# Side-chain changes in a minibinder against a DUF3060 protein

The target was a DUF3060 domain-containing protein from Pseudomonas: MKHGMKMAGMVLAVMVGAAQAQTTELDGIGVSRDVPCNGQDVSISGNGNRFRLSGGCGQVLVHGSEHIIELGDASRVEITGVGNQVQAGRINQLDVSSTGHRVKATLRGEAERPAQVMVYGAENILTLGFEGPAQVDISGTGQQLDWRGDEPKISTSGIDHRIERH

The starting binder had this sequence: SKAKAYEEYKIGLSGEEQKKLKTKKDLLEIIDELDDISLPLRKIQRNPKSSKEAKDIAIITATIIQAIMLLLNELVKELD

Computed backbone of the complex, before any changes:
């Protein structure tokens, strides 16, 4: 169609100030923007975008390739695709899948609701801080975890992982 | 808008640049499709009712898919 492609250079953002459960959708190729979360969910797709998400977010889904995402606190961050770089503040749940991602975040949990980290795929590099109880499940191939803070429960499967405390 | 967002930066592109952009978008679409089909393989791996054979095949298949995604992503970077 029009361009039969995940339209290049166009950012489609839906900003809602209402209290409704809304999802802000960000898409583009090579776009750089600062976008407020204001407690809402955010879904990112496309390629090579740089977004800075201000305010607290709900769930942040990063899909696509080669994004550079900065955010503060969120309830959950999910990353798929290839080669995304994500830096977050304090979050309760992190899901990383597919390959080549670099993720920095602080996982915050409590005894009744420990933080959760699930890593699938290959060659993902995570630098995490832990505040409170957490469970970390790492599977696949060649995952790297550098961690500090409170000691999480770590389960691994697959091969060639590297896990280091700092 | 619609029909023309298209052209705003496309209009400044040479024929060679337009071909590179199309190739880049085609590769990105393939990477997205590969990422999507990896999801069922992950579900097989997590399901305790999956047979050992099914889990082993799912792990191997997912690894191959992810290697292909990495290689395609390297091609995308070369088109930048």
């Amino acid at each position: 169609m029009k361009h039969g492609m995940k339209m290049a250079g166009m950012v489609l953002a839906v900003m809602v100030g209402a209290a409704q459960a809304q999802t802000t959708e960000l898409d583009g190729i090579g776009v750089s923007r600062d976008v407020p979360c204001n407690g809402q969910d955010v879904s990112i797709s496309g390629n090579g975008n740089r977004f800075r998400l201000s305010g607290g977010c709900g769930q942040v889904l990063v899909h696509g390739s080669e994004h550079i995402i900065e955010l503060g606190d969120a309830s959950r961050v999910e990353i798929t695709g290839v080669g995304n770089q994500v830096q977050a503040g304090r979050i309760n749940q992190l899901d990383v899948s597919s390959t080549g991602h670099r993720v920095k975040a602080t996982l915050r949990g409590e005894a009744e609701r420990p933080a959760q980290v699930m890593v699938y795929g290959a060659e993902n590099i995570l630098t995490l801080g832990f505040e409170g109880p957490a469970q970390v499940d790492i599977s696949g191939t060649g995952q790297q975890l550098d961690w500090r803070g409170d000691e999480p429960k770590i389960s691994t499967s697959g091969i060639d992982h590297r896990i280091e405390r700092h | 808008s619609k029909a023309k967002a298209y052209e705003e930066y496309k209009i400044g592109l040479s024929g060679e640049e337009q071909k590179k952009l199309k190739t880049k978008k085609d590769l990105l679409e393939i990477i997205d499709e590969l990422d999507d089909i990896s999801l069922p393989l992950r579900k097989i791996q997590r399901n305790p009712k999956s047979s050992k054979e099914a889990k082993d095949i799912a792990i191997i298949t997912a690894t191959i898919i992810q290697a292909i995604m990495l290689l395609l992503n390297e091609l995308v970077k070369e088109l930048d």

Every structure and every shift in binding here came from a computer prediction, and none was measured.

## R to V at position 46

With the change of R to V at position 46, the binder was predicted to hold the target about as tightly as the starting design, our first incumbent. In helix 2, R46 had lain against the target's Y120 and hydrogen-bonded to it. The short valine made no lasting contact, and the binder shifted, so the arginine's contribution seemed dispensable. The incumbent stayed.

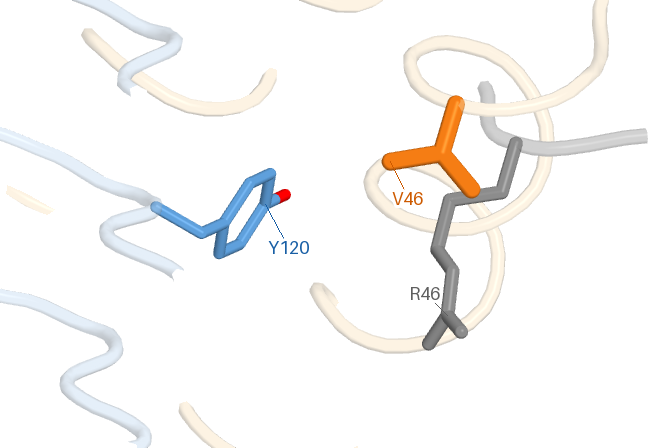
R to V at position 46, with the old side chain in gray, the new one in orange and the target's Y120 in blue. Throughout, dashed lines are the polar contacts of just the one model drawn; a bond that most other predictions lack is treated as absent in the text.

## K to Y at position 25 and D to N at position 32

With K to Y at position 25 and D to N at position 32 installed, the design was predicted to be an inferior binder. The tyrosine packed against the target's I29, which the lysine had only grazed, while the asparagine brushed the target's G64 and S65, and the pose moved. Those contacts did not explain the loss, and the pair was dropped.

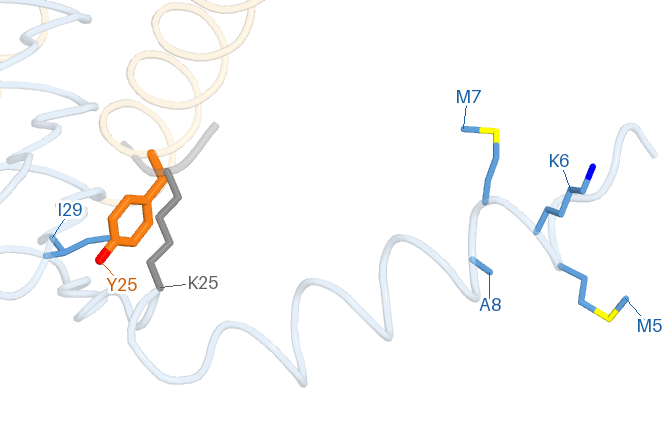
K to Y at position 25, with the target's I29 and M5 through A8.

## D to E at position 36 and N to D at position 73

Predicted binding with D to E at position 36 and N to D at position 73 roughly held. Position 36 had no steady partner either way. In helix 3, N73 had hydrogen-bonded to the target's E66 and rested on its V82. Aspartate packed on both, but put a negative charge beside that glutamate. The pair apparently tolerated the mismatch, but did not replace the incumbent.

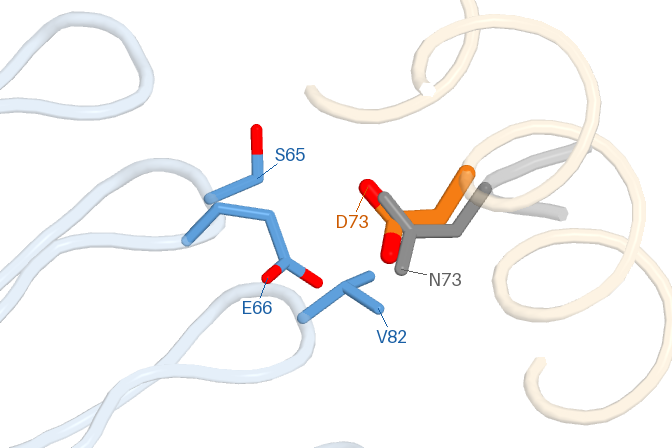
N to D at position 73, with the target's S65, E66 and V82.

## A to F at position 5 and N to F at position 73

As far as modelled binding went, A to F at position 5 with N to F at position 73 was severely detrimental, and the binder could no longer be placed reliably. A5 had made no lasting contact, and phenylalanine could not replace the hydrogen bond from N73 to the target's E66. Either bulky ring might have been responsible, and neither was kept.

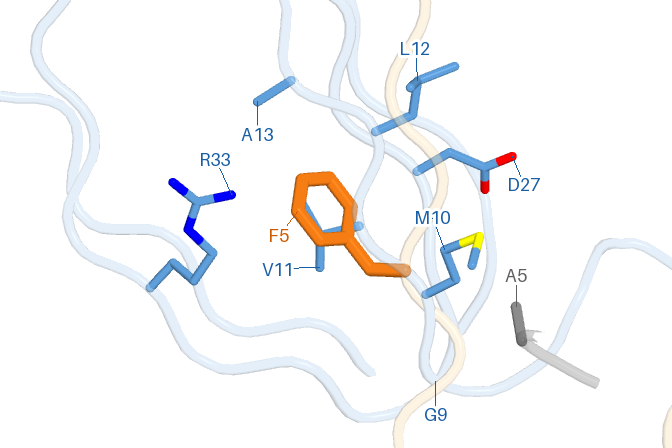
A to F at position 5, overlaid on the earlier pose, with the target's G9 through A13, D27 and R33.

## M to W at position 69

Introducing M to W at position 69 sharply lowered predicted binding and left no trustworthy pose. The methionine had nestled against G81 and V82 in a target loop. A flexible chain can follow such a surface closely, and there was probably too little room for a rigid indole. Methionine stayed.

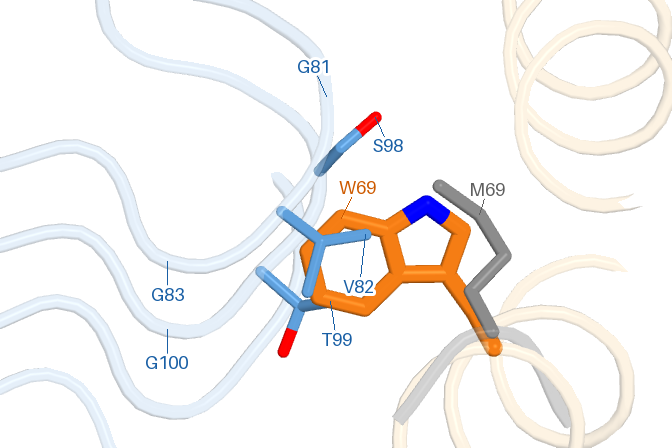
M to W at position 69, overlaid on the earlier pose, with the target's G81 through G83 and S98 through G100.

## D to Y at position 35

As for D to Y at position 35, this design was computed to bind more loosely. The aspartate had hydrogen-bonded to the target's T80 and S98 and to the backbone of its G81. Tyrosine traded that network for packing on the target's H63 and T80, and the binder shifted, bringing its T63 against the target's T141. A small hydrogen-bond acceptor seemed to suit this polar patch better, and D35 remained.

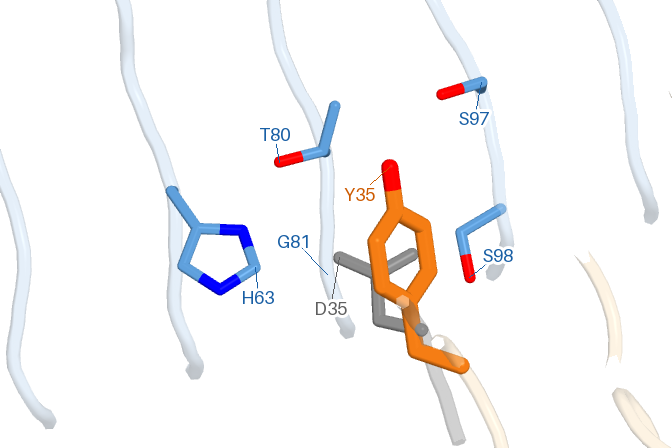
D to Y at position 35, with the target's H63, T80, G81, S97 and S98.

## K to E at position 2 and K to I at position 24

With K to E at position 2 and K to I at position 24 in place, the prediction was a far inferior binder with no dependable placement. K2 had lacked a steady contact, and K24 had only skimmed the target's I29 and N47. Losing positive charge might have mattered, but the contacts gave no clear reason. Both changes were discarded.

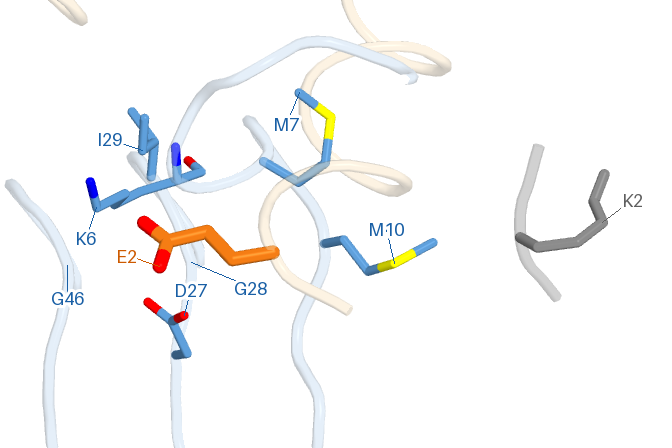
K to E at position 2, overlaid on the earlier pose, with target residues including D27, I29 and G46.

## K to S at position 24

Computed binding with K to S at position 24 worsened greatly, and again the pose was uncertain. This time the change stood alone, which suggested that losing K24 could also have hurt the previous design. Its faint touch on the target's I29 and N47 hardly accounted for so large an effect. The incumbent kept its lysine.

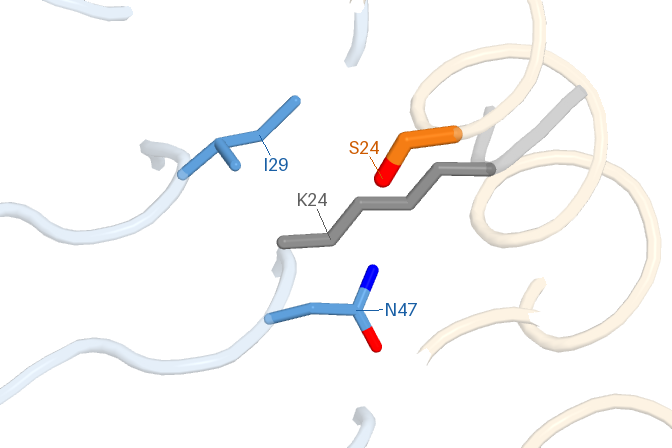
K to S at position 24, with the target's I29 and N47.

## R to E at position 42

Introducing R to E at position 42 raised predicted binding, and this design became the incumbent. The arginine had hydrogen-bonded to the target's S97 and packed on both that serine and Y120, whereas glutamate kept only the Y120 contact. The binder shifted, so that its T63 met the target's T141 and its R46 lost the hydrogen bond to Y120. The benefit may have come from this new seating, although the same T141 contact had not rescued the tyrosine at position 35.

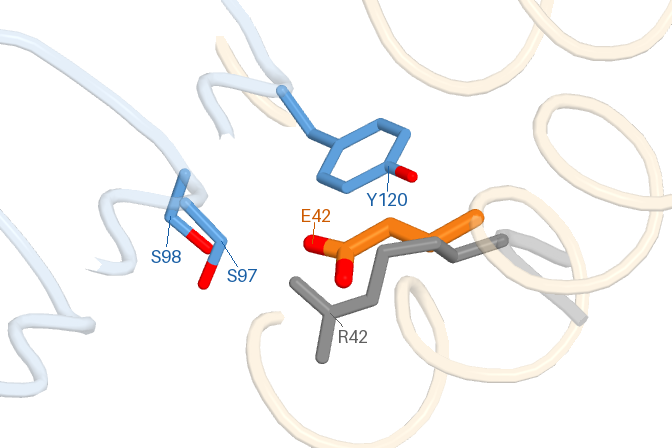
R to E at position 42, with the target's S97, S98 and Y120.

## Q to W at position 45

For expected binding, Q to W at position 45 was highly detrimental, and no convincing pose emerged. The glutamine had leaned on the target's Y120 while hydrogen-bonding to its S139. Tryptophan was probably too large to fit against these strand residues and poorly shaped to make that bond. Glutamine stayed.

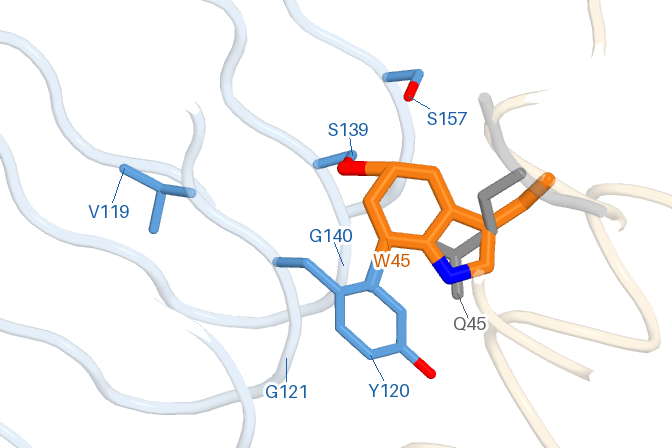
Q to W at position 45, with target residues including Y120, S139 and S157.

## K to Y at position 2 and K to F at position 25

Given K to Y at position 2 and K to F at position 25, the binder was predicted to grip the target far more tightly. In the incumbent, K2 had only brushed the target's D27 and G46, and K25 had no stable partner. Now both rings packed on the target's I29, and Y2 also lay against the target's G46 and hydrogen-bonded to its backbone. The binder's Y9 joined them on I29, while its M69 lost touch with the target's V82.

Burying a hydrophobic isoleucine among aromatic rings plausibly explained the gain, though neither change could be credited alone. Both went into the new incumbent.

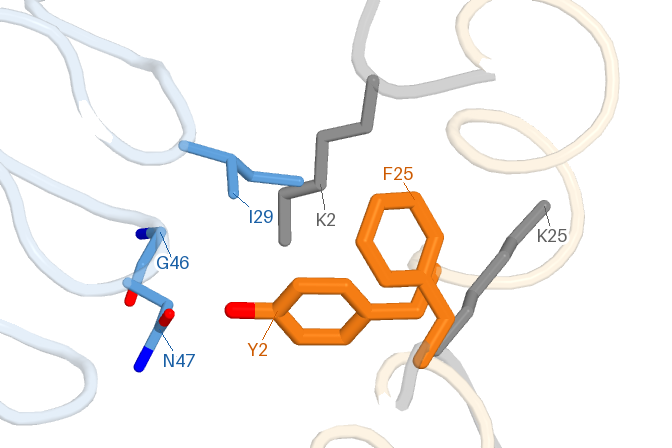
K to Y at position 2 and K to F at position 25, with the old binder overlaid on the new pose beside the target's I29, G46 and N47.

## I to F at position 59

With I to F at position 59 installed, the design came out as a poorer binder in the prediction and was set aside. Either side chain packed on the target's G140. Elsewhere, the binder's L39 reached the target's T80, and its E42 bonded to the backbone of the target's S98. But its Q45 let go of the target's Y120 and S139, and its T63 lost a hydrogen bond to the target's T141. The larger ring may have wedged this edge of the interface open.

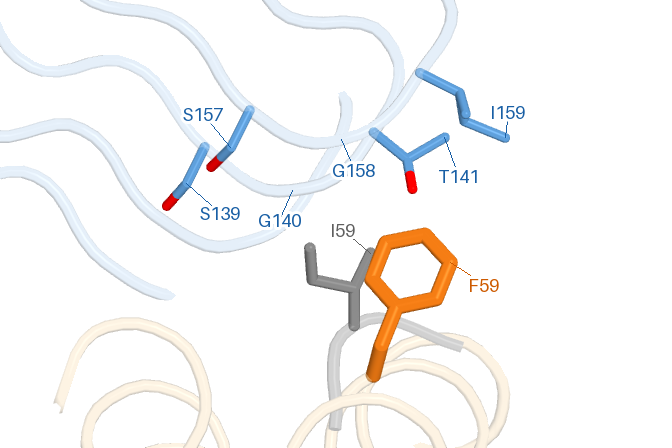
I to F at position 59, with the target's S139 through T141 and S157 through I159.

## D to E at position 26 and I to F at position 59

Modelled binding with D to E at position 26 and I to F at position 59 worsened as well. Position 26 made no steady contact before or after, and F59 again sat on the target's G140. The binder gained contacts with the target's T80, G81 and S98, but its Q45 and T63 suffered the same losses as before, which pointed again to the phenylalanine. The incumbent stood.

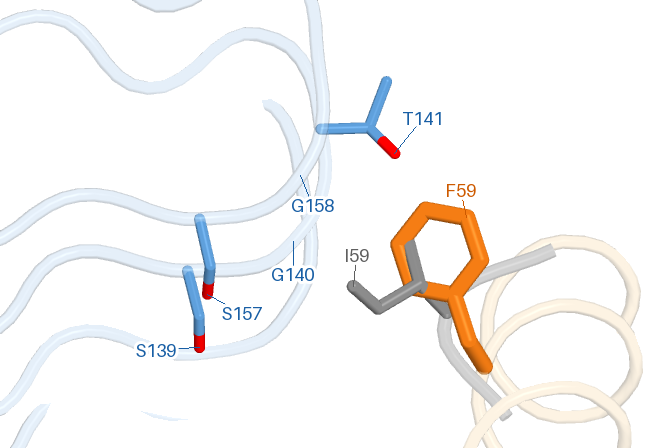
I to F at position 59, with the target's S139 through T141, S157 and G158.

## Q to Y at position 66 and L to I at position 75

As far as predicted binding went, Q to Y at position 66 with L to I at position 75 was beneficial, and both were carried forward. The glutamine had packed on the target's S98, T99 and G121 and hydrogen-bonded to the backbone of its A122. Tyrosine gave up that bond but lay across the whole patch, A122 included. Position 75 had no steady target contact either way, so the broad ring was the likelier cause, though no design isolated it.

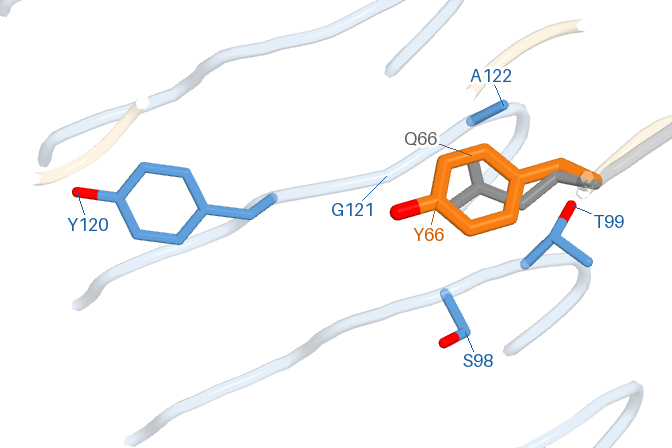
Q to Y at position 66, with the target's S98, T99 and Y120 through A122.

## Y to K at position 2 and Q to L at position 45

Introducing Y to K at position 2 and Q to L at position 45 greatly lowered computed binding, so the incumbent remained. Lysine still touched the target's I29, but hydrogen-bonded to its N47 instead of its G46 backbone. Leucine still packed on the target's Y120, but could not bond to its S139. As the binder moved, its D35 settled against the target's G81, while its I59 and T63 came away from the target's G140 and T141. Anchors at both ends seemed to have been disturbed, and their shares of the loss could not be separated.

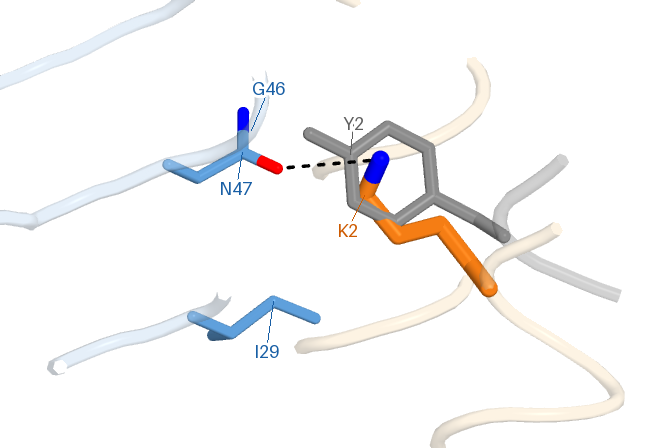
Y to K at position 2, with the target's I29, G46 and N47.

## What this target wanted from a binder

The best design overall was the one that added the changes at positions 66 and 75: SYAKAYEEYKIGLSGEEQKKLKTKFDLLEIIDELDDISLPLEKIQRNPKSSKEAKDIAIITATIIYAIMLLLNEIVKELD

It differed from the start by Y2, F25, E42, Y66 and I75, and it was predicted to bind far better, with a confidently modelled interface.

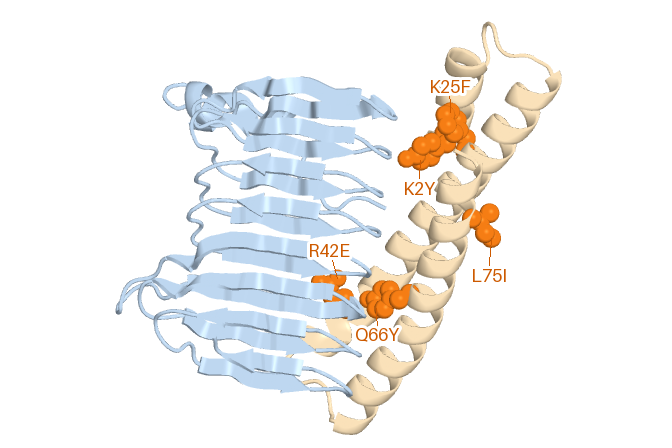
The whole final complex, with the target in pale blue, the binder in pale orange and the side chains that differ from the start as orange spheres.

The predictions favored aromatic rings at binder positions 2, 9 and 25 around the target's I29, and a tyrosine at 66 across the target's S98, T99, G121 and A122. They favored polar side chains where the target offered hydrogen bonds: the binder's D35 to the target's G81 and S98, its Q45 to S139 and its T63 to T141. Glutamate was preferred to arginine at 42, and lysine was worth keeping at 24. The binder's L28 and L70 supplied packing on the target's N47 and T99, and its N73 and K77 met the target's E66 with a hydrogen bond and a salt bridge.

The predictions argued against large rings at positions 35, 45, 59 and 69, where smaller polar or aliphatic side chains already fitted, and less certainly at 5 or 73. Added bulk appeared to pay where it covered open target surface without unseating the polar anchors.